The target is the Bacteriophage T5 Orf172 DNA-binding domain-containing protein from Phenylobacterium.

Target sequence: MAEIIDGVVVVREPSKERVVYFVQAQELRLIKIGVCDRPERRLRELANGCPDELTVLGLQYCDDFGRLEEDLHAKFAEDRVRGEWFLPSDRLRRHIQAHARKDRAAIERLDAMVKFPTMRKGRPTKAMMREMGLAGFAKCP

Starting nanobody, numbered sequentially: QVQLVESGGGLVQAEGSLRLSCLVSGDIPNILFIGWYRQAPGKQREFVARIYIRDVLDYADSVRGRFTISKDNSKKTLYLQMGSLQPEDTAVYYCRLLSRGSYWGQGTQVTVSS

Modelled complex:
Amino acid sequence: MAEIIDGVVVVREPSKERVVYFVQAQELRLIKIGVCDRPERRLRELANGCPDELTVLGLQYCDDFGRLEEDLHAKFAEDRVRGEWFLPSDRLRRHIQAHARKDRAAIERLDAMVKFPTMRKGRPTKAMMREMGLAGFAKCP
Amino acid sequence: QVQLVESGGGLVQAEGSLRLSCLVSGDIPNILFIGWYRQAPGKQREFVARIYIRDVLDYADSVRGRFTISKDNSKKTLYLQMGSLQPEDTAVYYCRLLSRGSYWGQGTQVTVSS
């Protein structure tokens, strides 16, 4: 939110920008391409509710209200397994390296957070189980 | 209860081929993937290939182009066709099925001689 104080524009806390995050689930060997405006909160929720070990691969900032995520989902549609989860293809890995590695400090901090969740690690929710595909895949013969 | 039984392992010369089979028995209500892993002596168990729901396939880079994973639902059997085998492919090969729990077979030995 920007304010004018004594004729000077002062930006106090910026409006939240959306960020596309790339997170790998180790056991599933899948990369999630998601979007959020508070990556610490979102990734903590994923880590606390996910039975699989997570690795934060990258962050790609955007201000297009999620258009970037939709574009990336379309770009990598051939690699999609289910929902927002994709095979870790060479194309996808190269994209992350080229466009999602600039904020290395944030990536390292978030990765450490998901590797060492708080003492509040809880039971997986039904929503998280569906997002990871565990419950959703359970219906196939 | 779910059981996975591998077969088809053996001794083969380099550049040879083998086909592994994994028979799945029991009630399998919900499957995320079924696939193959391997463990060479002194190494950690590693991913080889898997089939996800909707028949999406994934391969480890070391076997892509040489190995083909497939399944026959009517026979409840998973296959791994291994071609262009090299001594580095020597390992115990395990079938794995992930649903609500993780299930492993007993393993079958593949030995590739030079």
């Amino acid at each position: 939110m920007a304010e004018i104080i004594d004729g000077v524009v002062v930006v106090r806390e910026p409006s939240k920008e959306r960020v596309v995050y790339f997170v790998q689930a180790q056991e599933l060997r899948l990369i999630k391409i998601g979007v959020c405006d508070r990556p610490e909160r979102r990734l903590r929720e994923l880590a606390n509710g996910c039975p699989d070990e997570l690795t934060v691969l990258g962050l790609q900032y955007c201000d297009d209200f999620g258009r970037l995520e939709e574009d990336l989902h379309a770009k990598f549609a051939e690699d999609r397994v289910r929902g927002e989860w994709f095979l870790p293809s060479d194309r996808l890995r190269r994209h992350i390296q080229a466009h999602a590695r600039k904020d290395r400090a944030a990536i390292e901090r978030l990765d450490a957070m998901v590797k060492f969740p708080t003492m509040r690690k809880g039971r997986p929710t039904k929503a998280m189980m569906r997002e990871m595909g565990l419950a959703g895949f359970a219906k196939c013969p | 209860q779910v059981q996975l039984v591998e077969s088809g392992g053996g001794l083969v010369q380099a550049e040879g081929s083998l086909r592994l089979s994994c028979l799945v028995s029991g009630d399998i209500p919900n499957i995320l993937f079924i696939g193959w892993y391997r463990q060479a002596p002194g190494k950690q168990r590693e991913f080889v290939a898997r089939i996800y729901i909707r028949d999406v396939l994934d391969y480890a880079d070391s076997v892509r182009g040489r190995f083909t994973i497939s399944k026959d639902n009517s026979k409840k059997t998973l296959y791994l066709q291994m071609g262009s085998l090299q001594p580095e492919d020597t390992a115990v090969y395990y079938c794995r099925l992930l649903s609500r729990g993780s299930y492993w077979g007993q393993g079958t030995q593949v030995t590739v001689s030079s």

All structures and changes in binding described here are predictions, not measurements.

The first candidate mutates the binder's proline 29 to serine, tyrosine 52 to histidine and arginine 100 to glycine. Only Tyr52, in CDR2, has steady contacts, hydrogen-bonding to the target's Leu28 backbone and lying against its Leu30, Val81 and Leu87. The mutations appear to boost predicted binding greatly, and this design becomes the reference on which later candidates build. The binder shifts, placing His52 on target Leu87 and Pro88, while its Arg54 gains a hydrogen bond to the target's Glu78 backbone. The smaller ring may seat CDR2 better, though its effect is not isolated.

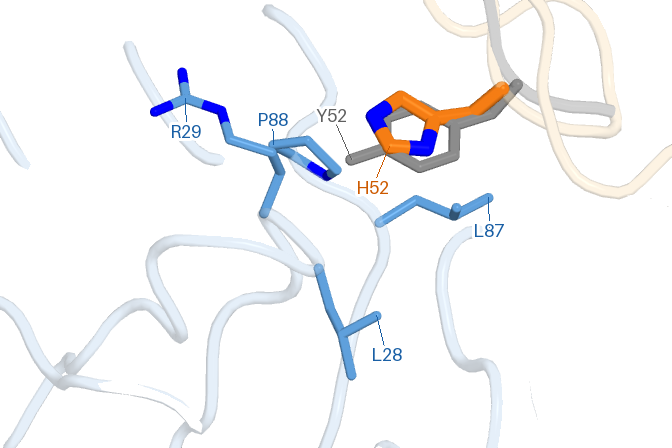
Tyrosine 52 to histidine near target Leu28, Arg29, Leu87 and Pro88, with the old side chain gray, the new orange and the target blue. Throughout, dashed lines are the polar contacts of just the one model drawn; the description keeps to bonds found in a majority of the models.

Next come arginine 96 to histidine, serine 99 to arginine and serine 102 to histidine, all in CDR3. Arg96 forms a salt bridge with target Glu27 and contacts target Arg130; the serines only graze the target. Together they produce a predicted gain in binding and become the reference. His102 rests on target Glu131, while His96 and Arg99 have no steady partner. The new contact may help, but hardly explains why losing a salt bridge is tolerated.

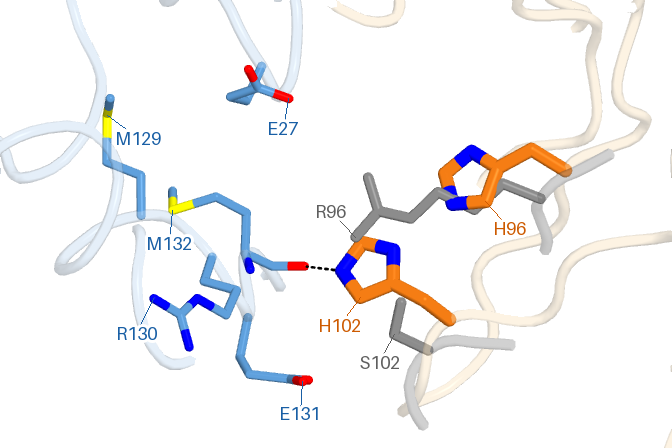
Serine 102 to histidine and arginine 96 to histidine near target Glu27, Arg130 and Glu131.

The third candidate mutates arginine 50 to isoleucine, arginine 99 back to serine and glycine 100 to aspartate. Only Arg50, in CDR2, engages the target, hydrogen-bonding to its backbone at Glu27 and Leu28. The result is predicted to hold the target more tightly and becomes the reference. In a shifted pose, Ile50 and binder Phe33 lie against target Arg29, and His52 bonds to the target's Leu28 backbone. Replacing positive charge with nonpolar surface beside a target arginine plausibly helps.

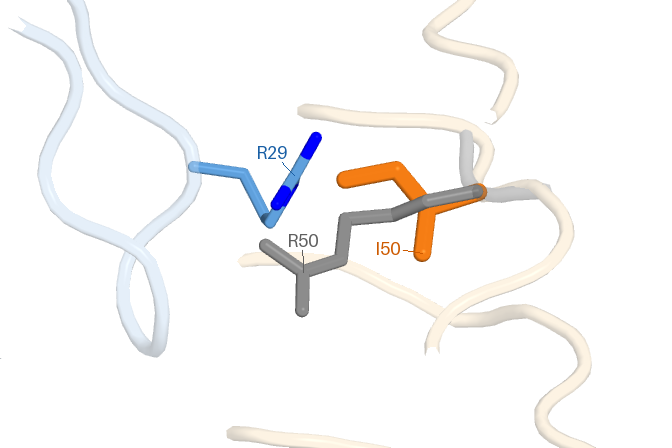
Arginine 50 to isoleucine beside target Arg29.

The fourth candidate mutates phenylalanine 33 to leucine, histidine 52 to phenylalanine and aspartate 58 to asparagine. All three old residues meet target Arg29, Asp58 through a salt bridge. This makes a far poorer predicted binder, and the reference stays. No reliable pose emerges, but Asn58 lacks the charge for that bridge, and the Phe52 ring has no hydrogen-bond donor; either could matter.

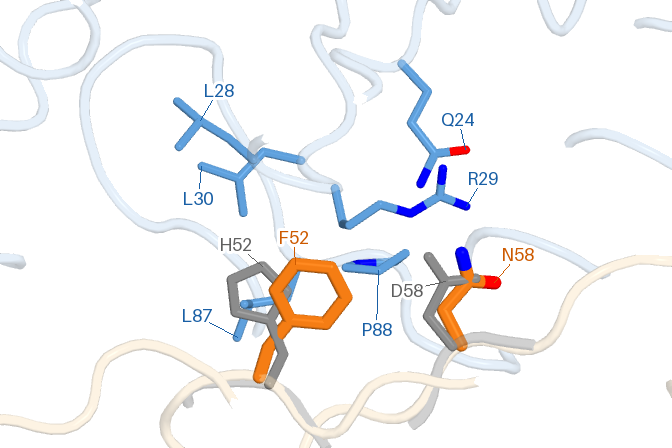
Histidine 52 to phenylalanine and aspartate 58 to asparagine near target Gln24, Leu28 and Arg29.

Another candidate combines histidine 52 to tyrosine, arginine 54 to lysine and aspartate 100 to threonine. His52 sits between target Leu28 and Leu87, Arg54 bonds to the target backbone at Glu78 and Arg80, and Asp100 has no steady partner. Binding would probably be severely compromised. The binder cannot be placed with confidence. Tyrosine may crowd its site, and lysine may not span both backbone groups as arginine does.

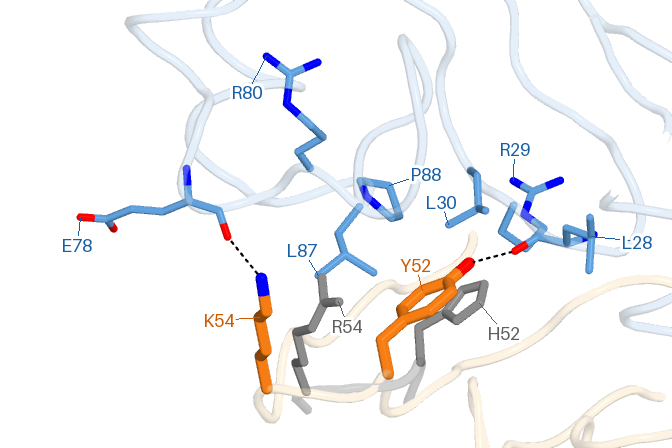
Histidine 52 to tyrosine and arginine 54 to lysine near target Leu28, Glu78, Arg80 and Leu87.

The sixth candidate mutates asparagine 30 to histidine, phenylalanine 33 to arginine and aspartate 58 to tryptophan. Asn30 brushes target Lys139, Phe33 covers target Leu28 and Arg29, and Asp58 pairs with target Gln24 and Arg29. The predicted outcome is a large loss. The pose is uncertain, but adding a positive charge and removing a negative one near that arginine is likely unfavorable.

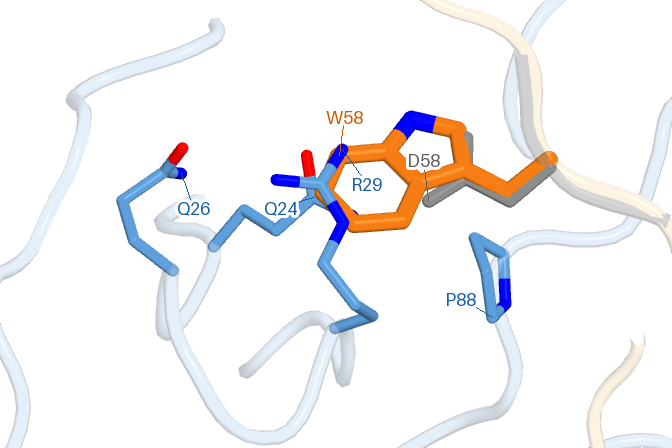
Aspartate 58 to tryptophan near target Gln24, Gln26, Arg29 and Pro88.

Leucine 32 to glutamate, isoleucine 53 to asparagine and aspartate 100 to threonine follow. Leu32, in CDR1, rests on target Met129, and Ile53 on target Leu87. The set appears to compromise predicted binding badly. The binder moves, and Glu32 gains a salt bridge with target Arg82, but Asn53 scarcely reaches target Leu87, and Phe33 and His52 leave target Arg29. The new charge pair apparently cannot repay the lost packing.

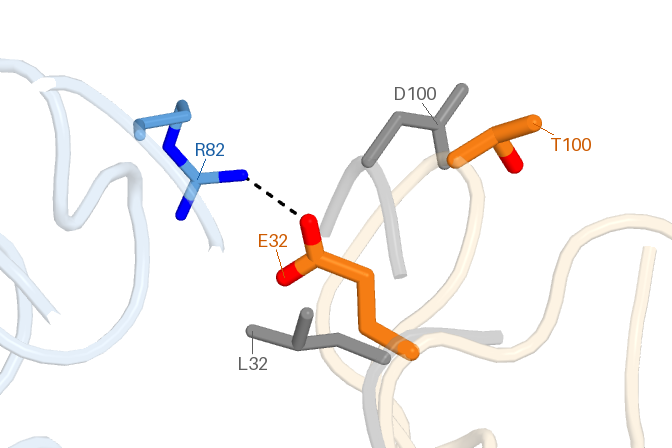
Aspartate 100 to threonine and leucine 32 to glutamate, with target Arg82.

The eighth candidate mutates asparagine 30 to tyrosine, aspartate 58 to methionine and aspartate 100 to tryptophan. Of these, only Asp58 is firmly engaged, with target Gln24, Arg29 and Pro88. Introduced into the reference, they produce a large predicted loss in binding. There is no dependable pose. Losing the Asp58 salt bridge is again a plausible cause, though two bulky rings arrive as well.

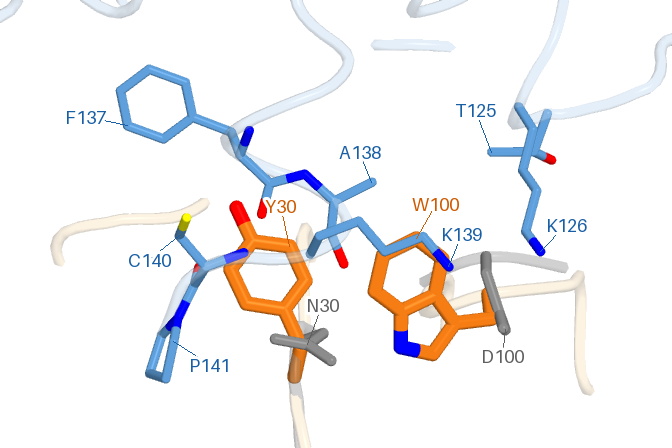
Aspartate 100 to tryptophan and asparagine 30 to tyrosine near target Thr125, Lys126 and Lys139.

The ninth candidate mutates histidine 52 to tyrosine, serine 99 to glycine and aspartate 100 to glycine. His52 bonds to the target's Leu28 backbone, while Ser99 just brushes target Met129. The binder is expected to hold on far more loosely than the reference. Its placement is unresolved. Tyr52 replaces the only substantial contact involved, though added glycines could also loosen CDR3.

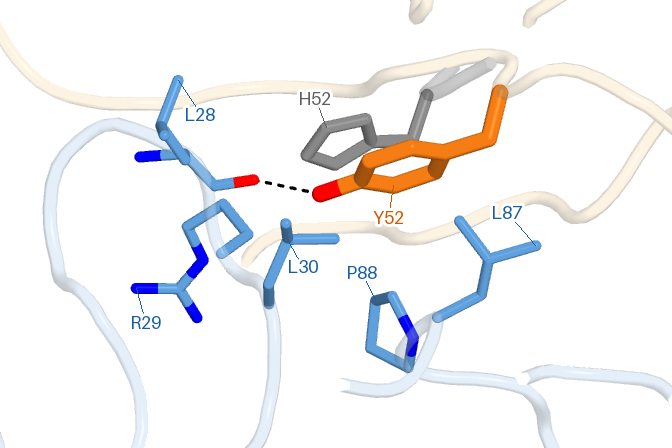
Histidine 52 to tyrosine near target Leu28, Arg29, Leu30, Leu87 and Pro88.

Next are valine 56 to alanine, leucine 98 to alanine and glycine 101 to tyrosine. Val56, in CDR2, lies across target Leu87, Pro88 and Ser89; Leu98 touches the target lightly, and Gly101 has no steady contact. These make a much poorer predicted binder. The pose shifts, Ala56 keeps only target Leu87, Ala98 disengages and Tyr101 grazes target Glu131. The alanines probably leave too little surface for packing.

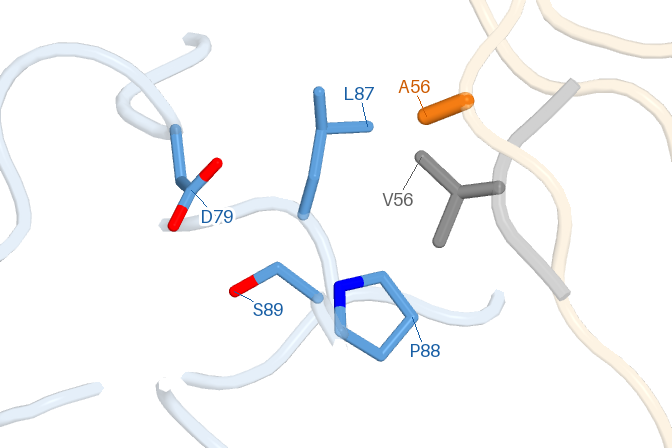
Valine 56 to alanine near target Leu87, Pro88 and Ser89.

The eleventh candidate mutates phenylalanine 33 to valine, valine 56 to threonine and serine 99 to asparagine. Phe33 covers target Leu28 and Arg29, and Val56 the target loop around Pro88. Binding would probably suffer greatly. Thr56 and Asn99 keep their predecessors' contacts, but Val33 hardly reaches target Leu28, and binder Arg45 approaches the like-charged target Arg123. The missing ring is a likely cause, although threonine's polarity may contribute.

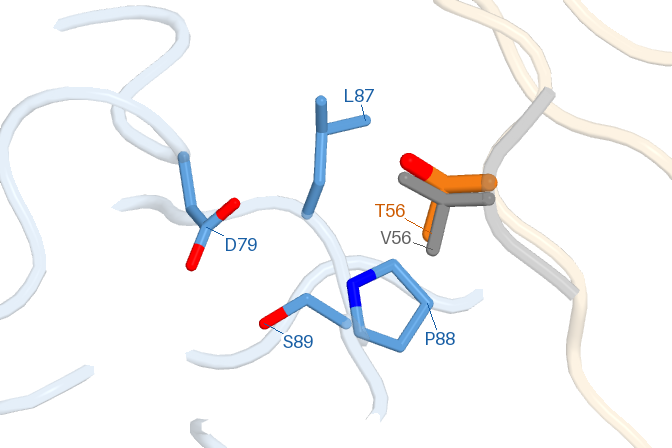
Valine 56 to threonine near target Asp79, Leu87, Pro88 and Ser89.

Histidine 52 to tyrosine is then joined by valine 56 to leucine and aspartate 100 to glycine. His52 and Val56 both lean on target Leu87 and Pro88. The computed outcome is a large loss in engagement. No trustworthy pose results; two larger side chains may overfill their shared patch.

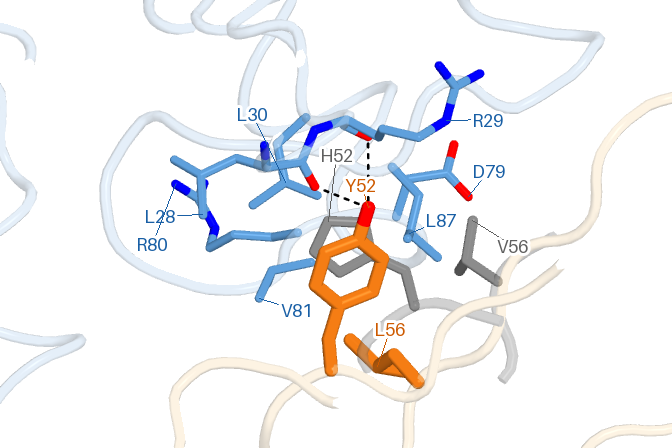
Histidine 52 to tyrosine and valine 56 to leucine near target Leu28, Val81 and Leu87.

The thirteenth candidate mutates leucine 32 to histidine, phenylalanine 33 to methionine and aspartate 100 to glutamate. Leu32 contacts target Met129, and Phe33 target Leu28 and Arg29. The set appears about neutral for predicted binding, so the reference stays. In a shifted pose, His32 bonds to the target's Leu134 backbone, Met33 retains target Leu28, and Glu100 grazes target Lys126. Methionine's long nonpolar chain may partly replace the ring, with the new hydrogen bond offsetting lost contacts.

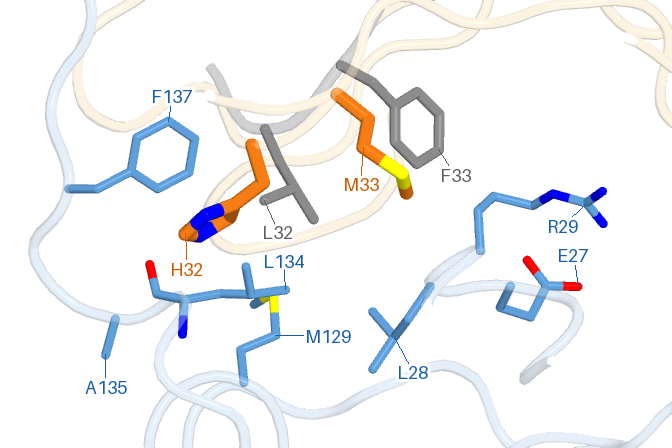
Phenylalanine 33 to methionine and leucine 32 to histidine near target Leu28, Arg29, Met129 and Leu134.

Another candidate mutates histidine 52 to tyrosine, serine 99 to glycine and histidine 102 to asparagine. In the reference, His52 and His102 hydrogen-bond to target Leu28 and Thr125 respectively. The mutations produce a large predicted loss in binding. Without a reliable pose, disruption at those two sites is only a possible explanation.

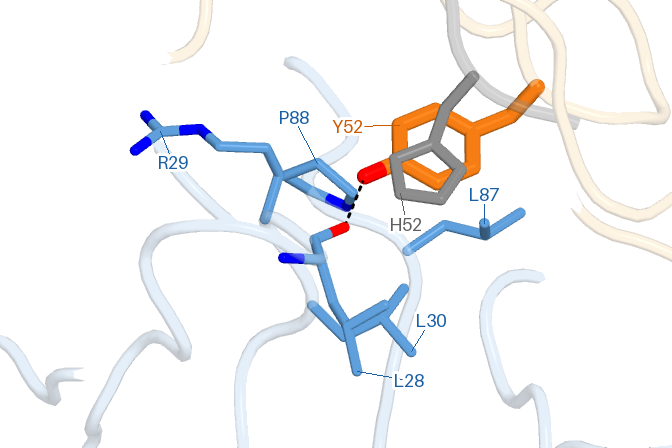
Histidine 52 to tyrosine beside target Leu28, Arg29 and Leu87.

The fifteenth candidate combines histidine 52 to tyrosine, aspartate 100 to serine and histidine 102 to asparagine, replacing the same two hydrogen-bonding histidines. It is predicted to hold the target much more loosely. Tyr52 keeps the histidine's contacts and Asn102 bonds to the target's Arg130 backbone, but the binder shifts: its Phe33, Arg54 and Val56 lose target Arg29, Leu87 and Pro88 respectively. The larger ring may fit only at its neighbors' expense.

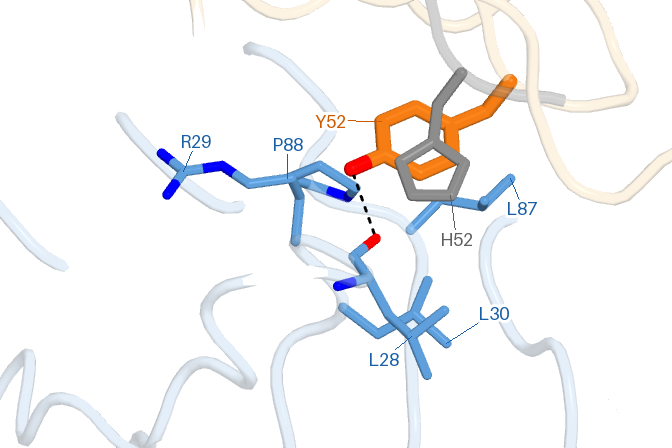
Histidine 52 to tyrosine among target Leu28, Leu30, Leu87 and Pro88.

The next candidate mutates valine 56 to tryptophan, leucine 57 to phenylalanine and serine 99 to tyrosine. Val56 rests on target Leu87 through Ser89, Leu57 skims target Pro88 and Asp90, and Ser99 brushes target Met129. Binding would probably be greatly weakened. No confident placement is found; tryptophan may be too bulky against this loop.

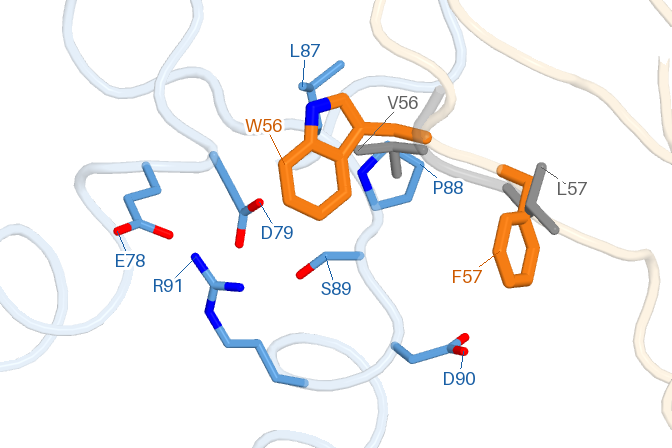
Valine 56 to tryptophan and leucine 57 to phenylalanine near target Leu87, Pro88, Ser89 and Asp90.

The best design is the third candidate, with a confidently modelled interface and far better predicted binding than the start. It carries forward Ser29, Ile50, His52, His96, Asp100 and His102.

Its sequence: QVQLVESGGGLVQAEGSLRLSCLVSGDISNILFIGWYRQAPGKQREFVAIIHIRDVLDYADSVRGRFTISKDNSKKTLYLQMGSLQPEDTAVYYCHLLSDGHYWGQGTQVTVSS

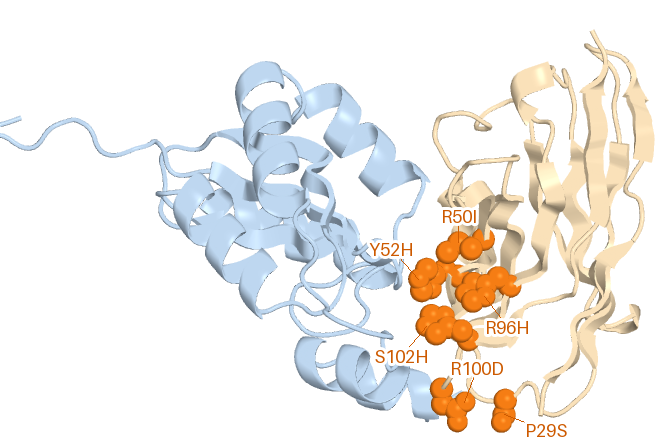
The whole final complex, with the target pale blue, the binder pale orange and side chains that differ from the start as orange spheres.

The predictions favor a binder that covers two target stretches, Leu28 to Leu30 and Leu87 to Ser89, although grouped mutations make each preference an inference. Around target Arg29, they favor the binder's acidic Asp58 and nonpolar Phe33, Phe47 and Ile50, with methionine a possible alternative at 33. Between the stretches they favor binder His52, a compact ring that can hydrogen-bond. Beside target Leu87, they favor modest nonpolar side chains, binder Ile53 and Val56, with Arg54 reaching the target backbone nearby. Binder His102 adds a hydrogen bond to target Thr125. The predictions argue against restoring tyrosine at binder position 52, removing the charge at 58, shrinking or enlarging Val56, and putting a small or positive side chain at 33.